# Fitting a small helical binder to a ferredoxin

A protein surface made largely of loops poses an awkward chemical problem. Exposed backbone groups and charged side chains sit beside small hydrophobic patches, and a binder that covers one kind of chemistry has to accommodate the other. The target here, a ferredoxin from Actinomycetes, offers such a site.

Target sequence: MTYVITEACVDVLDKTCIKECPVDCIYEGERMMYIHPAECIDCGACEPVCPVEAIHYETDLPDGVRHYQQINADFFSEIGSPGGARRVGKLSADPPIVKNLELRSGTGGR

The starting design is a 66-residue minibinder: SYTRRLKDFVHFLRRNIYSLSEEELEQAIRDLAREFEGELDPYARELFRRFLAFQLRRVRHHFRHQ

The predicted pose of the binder on its target:
């Protein structure tokens, strides 16, 4: 089980969460941030700092965003486990379901 | 591995924060710090210090508000 970044992050990309992650497992895509499910250590440090409340523990996912568990995992399908977001920087690996979302005005709300 | 050891430590704290003393939990954090002393590159060492600081804050918050 891991923490998951959800739709509220789309087109917000606040990035305060990165500063809190002790294993640097929060990666930047073009439209949202993603938590690596195999690198996450379940510590919870990232959750309270997100201004749009996009981050949830897997078992606490709101019903409307449960599919974001797989979406976070899918971001890493080709890059595997780099062992730290600083090692790779921003990536153009957003899953199609995220890429195809309508453009937002910087507020998630969900 | 490093990641697994940290994950195990997080779960250890969650299981024991209601049964061990503040001193015992803080000692466990210090023991973990010692376990990895000299083991980590500069990048990983910075992140590890943040992790330890967060765990210490969690323990202290629990005992101040309990």
């Amino acid at each position: 089980m891991t923490y998951v970044i959800t739709e509220a992050c789309v087109d917000v990309l606040d990035k305060t969460c990165i500063k809190e992650c002790p294993v640097d497992c929060i990666y930047e895509g073009e439209r949202m941030m993603y938590i690596h499910p195999a690198e996450c250590i379940d510590c919870g440090a990232c959750e309270p700092v997100c201004p749009v409340e996009a981050i949830h523990y897997e078992t606490d996912l709101p019903d409307g965003v449960r599919h974001y568990q797989q979406i976070n995992a899918d971001f890493f399908s080709e890059i595997g486990s780099p062992g730290g977001a600083r090692r790779v920087g921003k990536l153009s690996a957003d899953p199609p379901i995220v890429k195809n979302l309508e453009l937002r005005s910087g507020t998630g709300g969900r | 591995s490093y990641t697994r050891r940290l994950k195990d430590f997080v779960h250890f704290l969650r299981r024991n924060i209601y049964s061990l003393s503040e001193e015992e939990l803080e000692q466990a954090i210090r023991d973990l710090a010692r376990e990895f002393e000299g083991e980590l590159d500069p990048y990983a060492r910075e992140l590890f210090r943040r992790f330890l600081a967060f765990q210490l804050r969690r323990v202290r918050h629990h005992f101040r508000h309990q």

Plausible as they may look, all the structures and binding effects below are computed predictions, not measurements.

The binder meets the target with its first and third helices. On helix 1, L6, K7, V10, H11 and R14 gather around target I41, D42 and C43. On helix 3, Y43, L47, R50, F51 and F54 run from target D24 and R86, across P22, to G44 and A45. In each step, a script makes one or more edits to the current lead, the best design so far.

## Along helices 1 and 3

Relative to the starting design, R50Y seems to leave predicted complex formation unaffected. On binder helix 3, R50 hydrogen-bonds to the backbone of target K19 but lies near another positive charge, target R86. Tyrosine keeps the bond, removes the charge and rests against target P22. The exchange looks attractive, yet it brings no clear gain and is not kept.

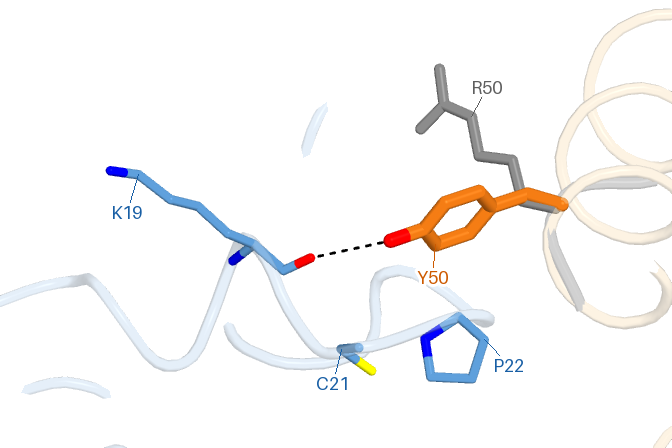
R50Y near target K19, C21 and P22, with the old binder laid onto the new pose, the old side chain in gray, the new one in orange and target residues in blue. Each close-up shows one of several predicted models, with close polar atoms joined by dashes; the description keeps to bonds found in a majority of the models.

With L6I/Y43R, the binder is predicted to bind less readily. Binder L6 originally packs against target I41, while binder Y43 hydrogen-bonds to target D24 and leans on R86. The variant has no reliably modelled placement. Isoleucine's different branching could spoil the packing, or arginine could repel target R86, but the pair does not separate these possibilities.

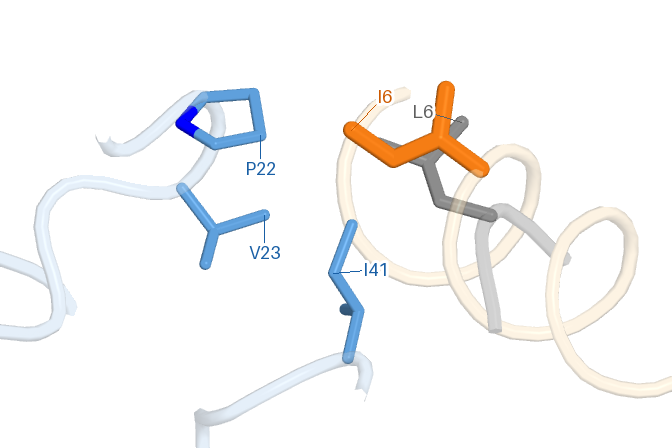
L6I beside target P22, V23 and I41.

Carrying K7M/R50V, the binder is predicted to bind far worse than the current lead. Binder K7, on helix 1, forms a salt bridge with target D42, packs against I41 and D42, and hydrogen-bonds to the backbone of target M1. Methionine cannot replace those polar links, nor can valine supply the side-chain bond from position 50 to target K19. Either loss could matter, though how this variant sits is uncertain.

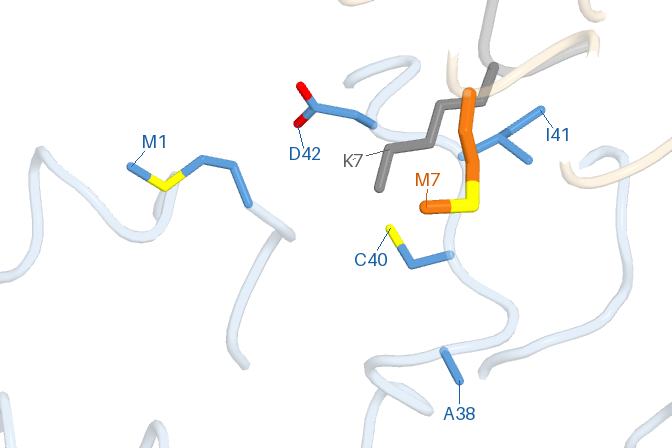
K7M among target M1, C40, I41 and D42.

Y2L in the binder is expected to lower affinity. Near the start of helix 1, Y2 only grazes target P22 and V23, and the leucine variant yields no trustworthy bound structure. So light a contact does not readily explain the loss.

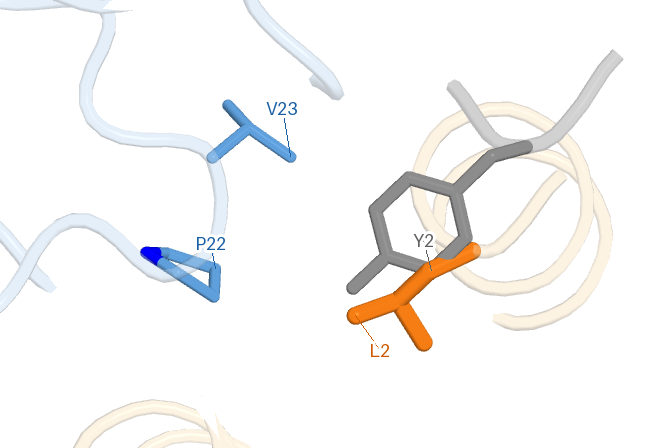
Y2L next to target P22 and V23.

If L47F/F54A is made, the prediction is weaker binding. On binder helix 3, L47 covers target P22 and V23, and F54 lies against target G44 and A45. One edit adds bulk while the other removes it, and without a dependable pose neither can be singled out. The starting design remains the current lead.

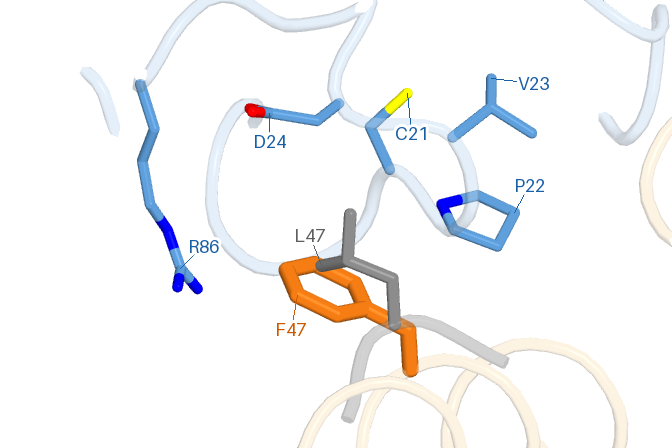
L47F with target C21, P22, V23, D24 and R86.

The F54E variant is predicted to bind about as well as the current lead. Glutamate gives up the ring's packing on target G44 and A45 and finds no lasting partner, while binder H11 picks up packing against target D42. The ring appears dispensable in this setting, although the edit is not carried forward.

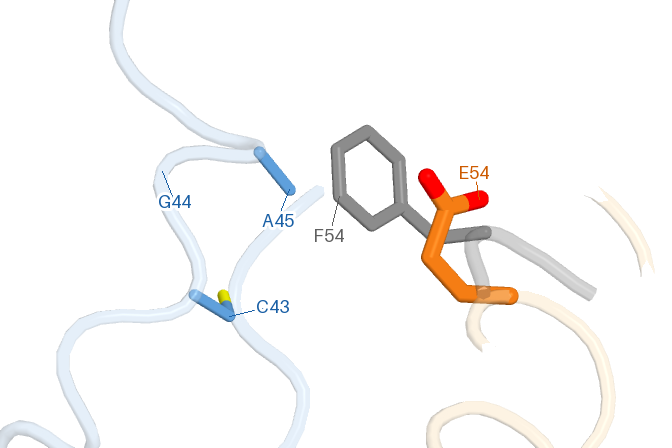
F54E beside target C43, G44 and A45.

Relative to the current lead, L47K is predicted to strongly favor complex formation. Where leucine packed on target P22 and V23, lysine forms a salt bridge with target D24 and hydrogen-bonds to the backbone of I18 and C21. Backbone carbonyls and a nearby carboxylate make a natural home for an ammonium group, which probably explains the gain. Elsewhere, binder T3 now meets target V23, binder L6 meets target P22, and binder D41, in a loop, forms a salt bridge with target R86. This variant becomes the current lead.

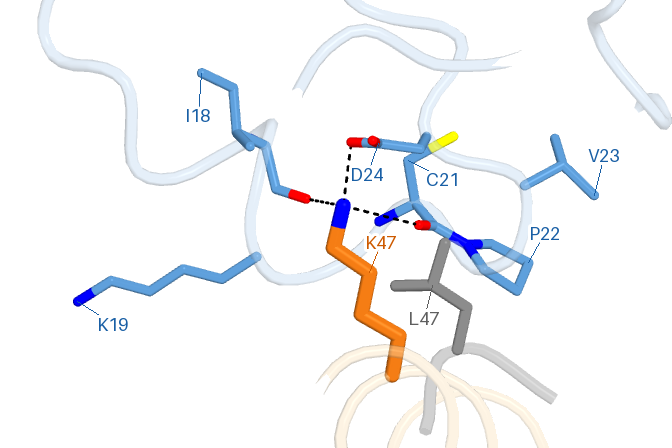
L47K among target I18, C21, P22, V23 and D24.

## Helix 2 and the start of helix 3

With E26R/L32F added, the binder is predicted to bind as before. Both positions are on helix 2, and neither holds a contact with the target before or after the change. The contacts from binder L6 to target P22 and from binder D41 to target R86 drop out, suggesting that they are not the main source of the L47K gain. The edits are set aside.

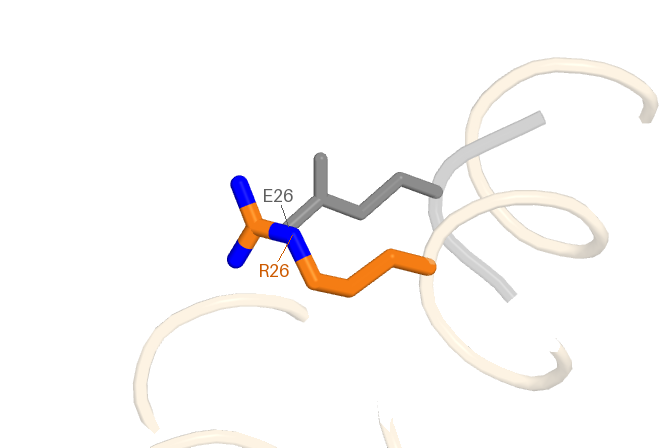
E26R, with no target residue close enough to be drawn.

Carrying Y43M, the binder has far worse predicted binding than the current lead. Methionine still touches target R86, but loses tyrosine's hydrogen bond and packing with target D24. Binder K47 also loses its bonds to the backbone of target I18 and C21. A reasonable inference is that Y43 both engages D24 and helps to seat the lysine one helical turn away.

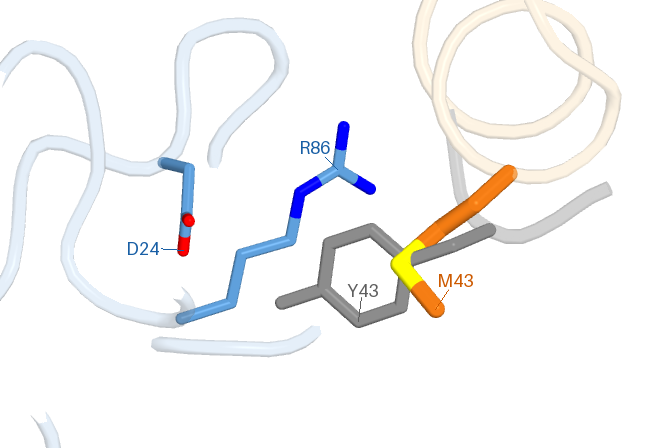
Y43M beside target D24 and R86.

Y43R/R58V is expected to lower affinity. Arginine at binder position 43 might in principle pair with target D24, but it loses that contact and sits near the like charge of target R86. Farther along helix 3, valine removes a hydrogen bond from binder R58 to the backbone of target C43. Both changes may contribute, and a new bond from binder R14 to target Y57 does not appear to compensate.

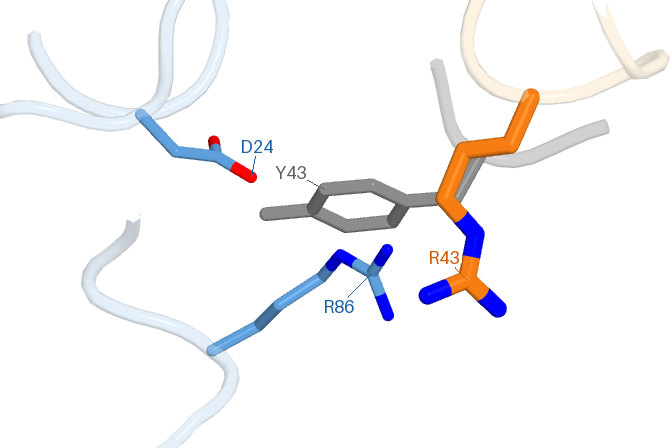
Y43R beside target D24 and R86.

## The C-terminal half of helix 1

If S19T is made, the binder is expected to bind equally well. Neither serine nor the slightly larger threonine has a steady partner on the target, which fits the neutral result. The current lead still carries only L47K.

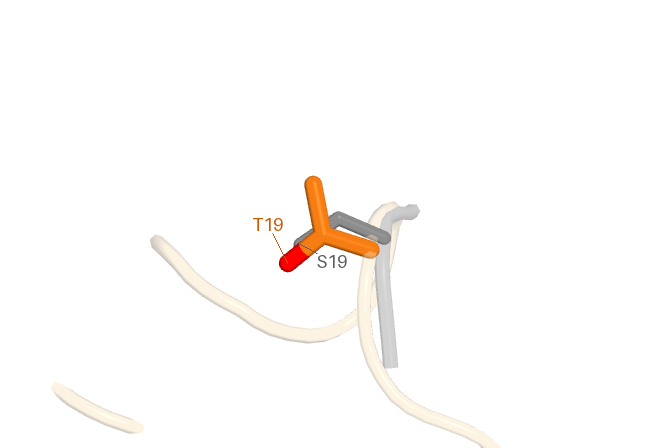
S19T, with no target residue near enough to be shown.

The R14Y variant is likewise predicted to bind about as well as the current lead. Tyrosine takes over arginine's hydrogen bond to the backbone of target D42, so this contact does not seem to need a positive charge. The edit is not kept.

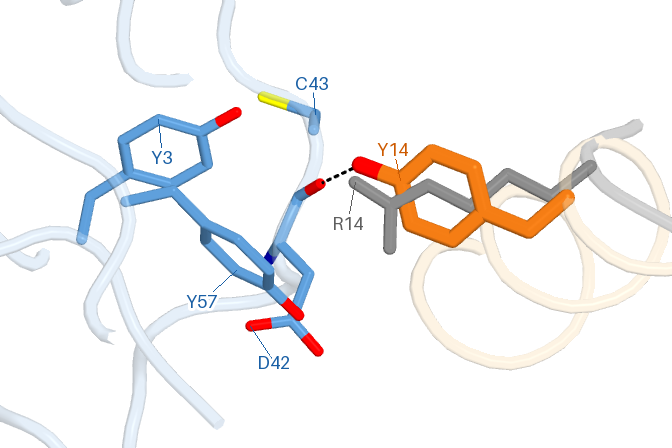
R14Y near target Y3, D42, C43 and Y57.

Relative to the current lead, F12R/R14H seems to favor complex formation in the predictions. Binder position 12 has no stable target contact as either residue, and H14 merely brushes target D42, where arginine made a backbone hydrogen bond. Binder K47 gains packing against target C21, but the contacts offer little explanation, and neither edit can take the credit alone. Both join L47K in the current lead.

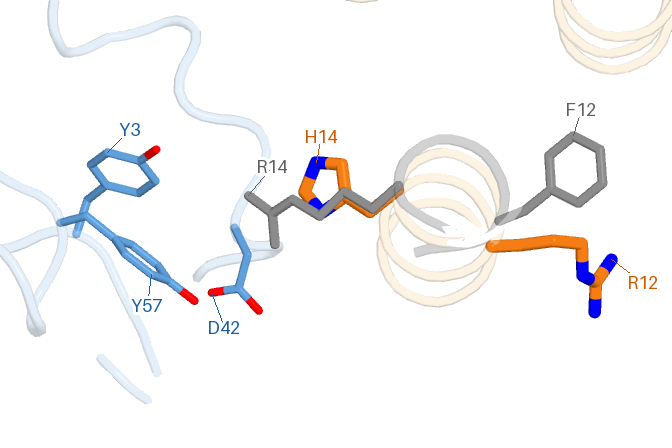
R14H and F12R, with target Y3, D42 and Y57.

## Around the target's P22 and D42 loops

Given A44Y, the binder is predicted to bind more readily. The small alanine on helix 3 scarcely reaches target R86, whereas tyrosine packs against target V23, D24 and R86. Binder Y2 now hydrogen-bonds to the backbone of target P22, and both Y2 and K47 pack on that proline. The larger side chain probably fills unused space beside the existing polar contacts. A44Y is carried forward.

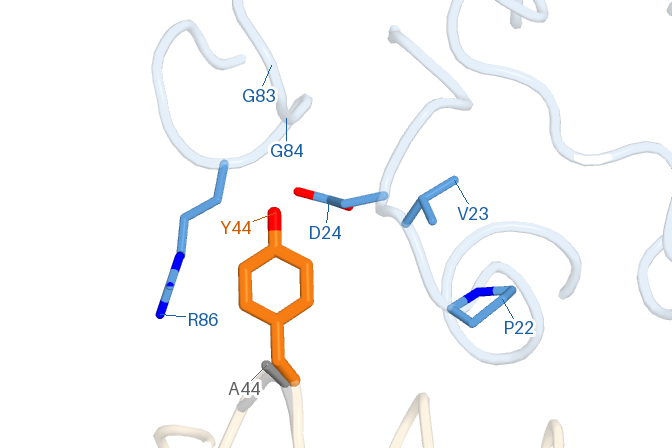
A44Y among target V23, D24, G83, G84 and R86.

Carrying K47F, the binder is predicted to bind far worse than the current lead. Phenylalanine keeps contact with target P22, but cannot make the salt bridge to D24 or the hydrogen bonds to the backbone of I18 and C21. Binder Y44 also loses its packing on target R86. As with the original leucine, hydrophobic contact seems a poor substitute for satisfying these polar groups.

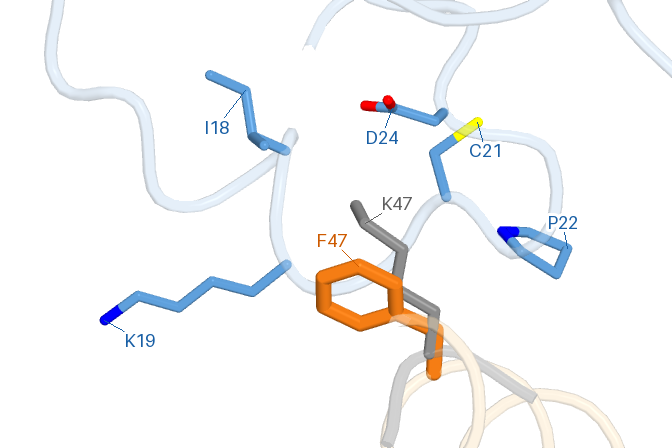
K47F among target I18, C21, P22 and D24.

H14M is expected to leave affinity intact. The faint touch between binder H14 and target D42 disappears, and methionine finds no steady replacement. Histidine's direct contact therefore seems to contribute little. The current lead keeps H14.

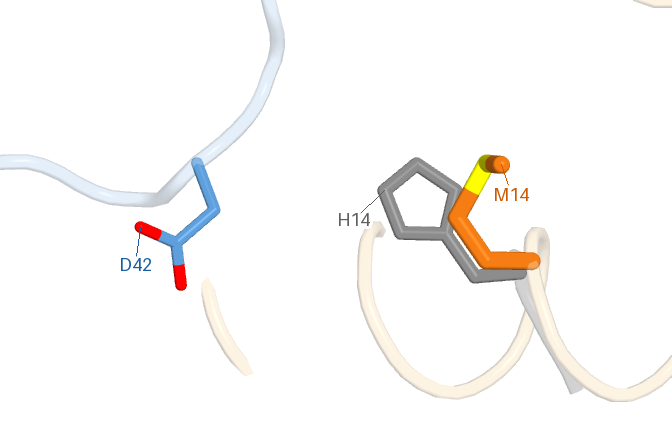
H14M near target D42.

If Y2L/K47R is made, predicted binding becomes far worse. Arginine preserves the salt bridge to target D24 and the backbone bonds to I18 and C21, but its packing shifts away from P22 and D24 toward I18. Leucine loses all of binder Y2's contacts with target P22 and V23. Binder Y43 also lets go of target D24, and new contacts, including a hydrogen bond from binder Y44 to that aspartate, do not rescue the design. The bulkier arginine may disturb its neighbors, but Y2L was unfavorable by itself in the starting design, so K47R cannot be assigned the blame. Neither edit is kept.

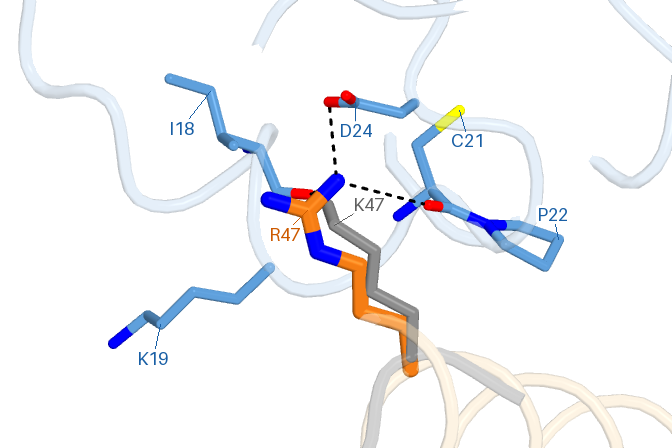
K47R among target I18, C21, P22 and D24.

## What this surface asks of a binder

The best design overall carries F12R/R14H/A44Y/L47K. It is predicted to bind far better than the start, and its interface is modelled with confidence.

Final sequence: SYTRRLKDFVHRLHRNIYSLSEEELEQAIRDLAREFEGELDPYYREKFRRFLAFQLRRVRHHFRHQ

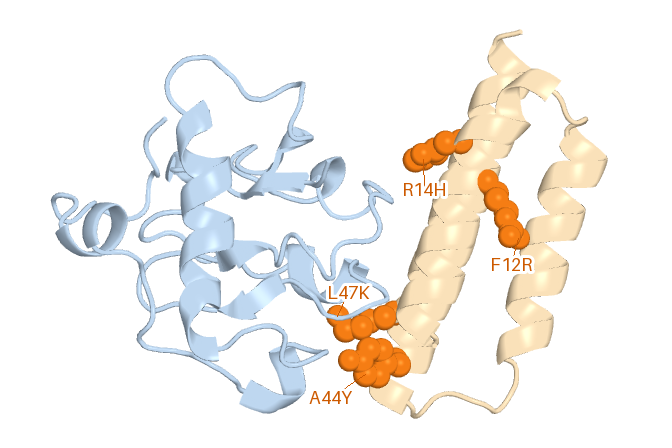
The whole final complex, with the target in pale blue, the binder in pale orange and the side chains that differ from the start as orange spheres.

Above all, the predictions favor lysine at binder position 47, where it can reach target D24 and the backbone of I18 and C21 together. They favor tyrosines beside it: binder Y43 to hydrogen-bond to target D24, and binder Y44 to cover target V23, D24 and R86. Tyrosine is also preferred to leucine at binder position 2, against target P22.

Binder L6, V10 and F51 supply hydrophobic packing across target P22, I41 and C43, and binder K7 lies against I41, although none is tested alone. Binder positions 14, 50 and 54 each tolerate a quite different side chain, and F12R/R14H is favored as a pair for reasons that remain unclear.

The predictions argue against leucine or phenylalanine at binder position 47, methionine and possibly arginine at 43, and making positions 7 and 50 hydrophobic together. They favor a binder that satisfies the polar groups around target D24 and surrounds them with close aromatic packing.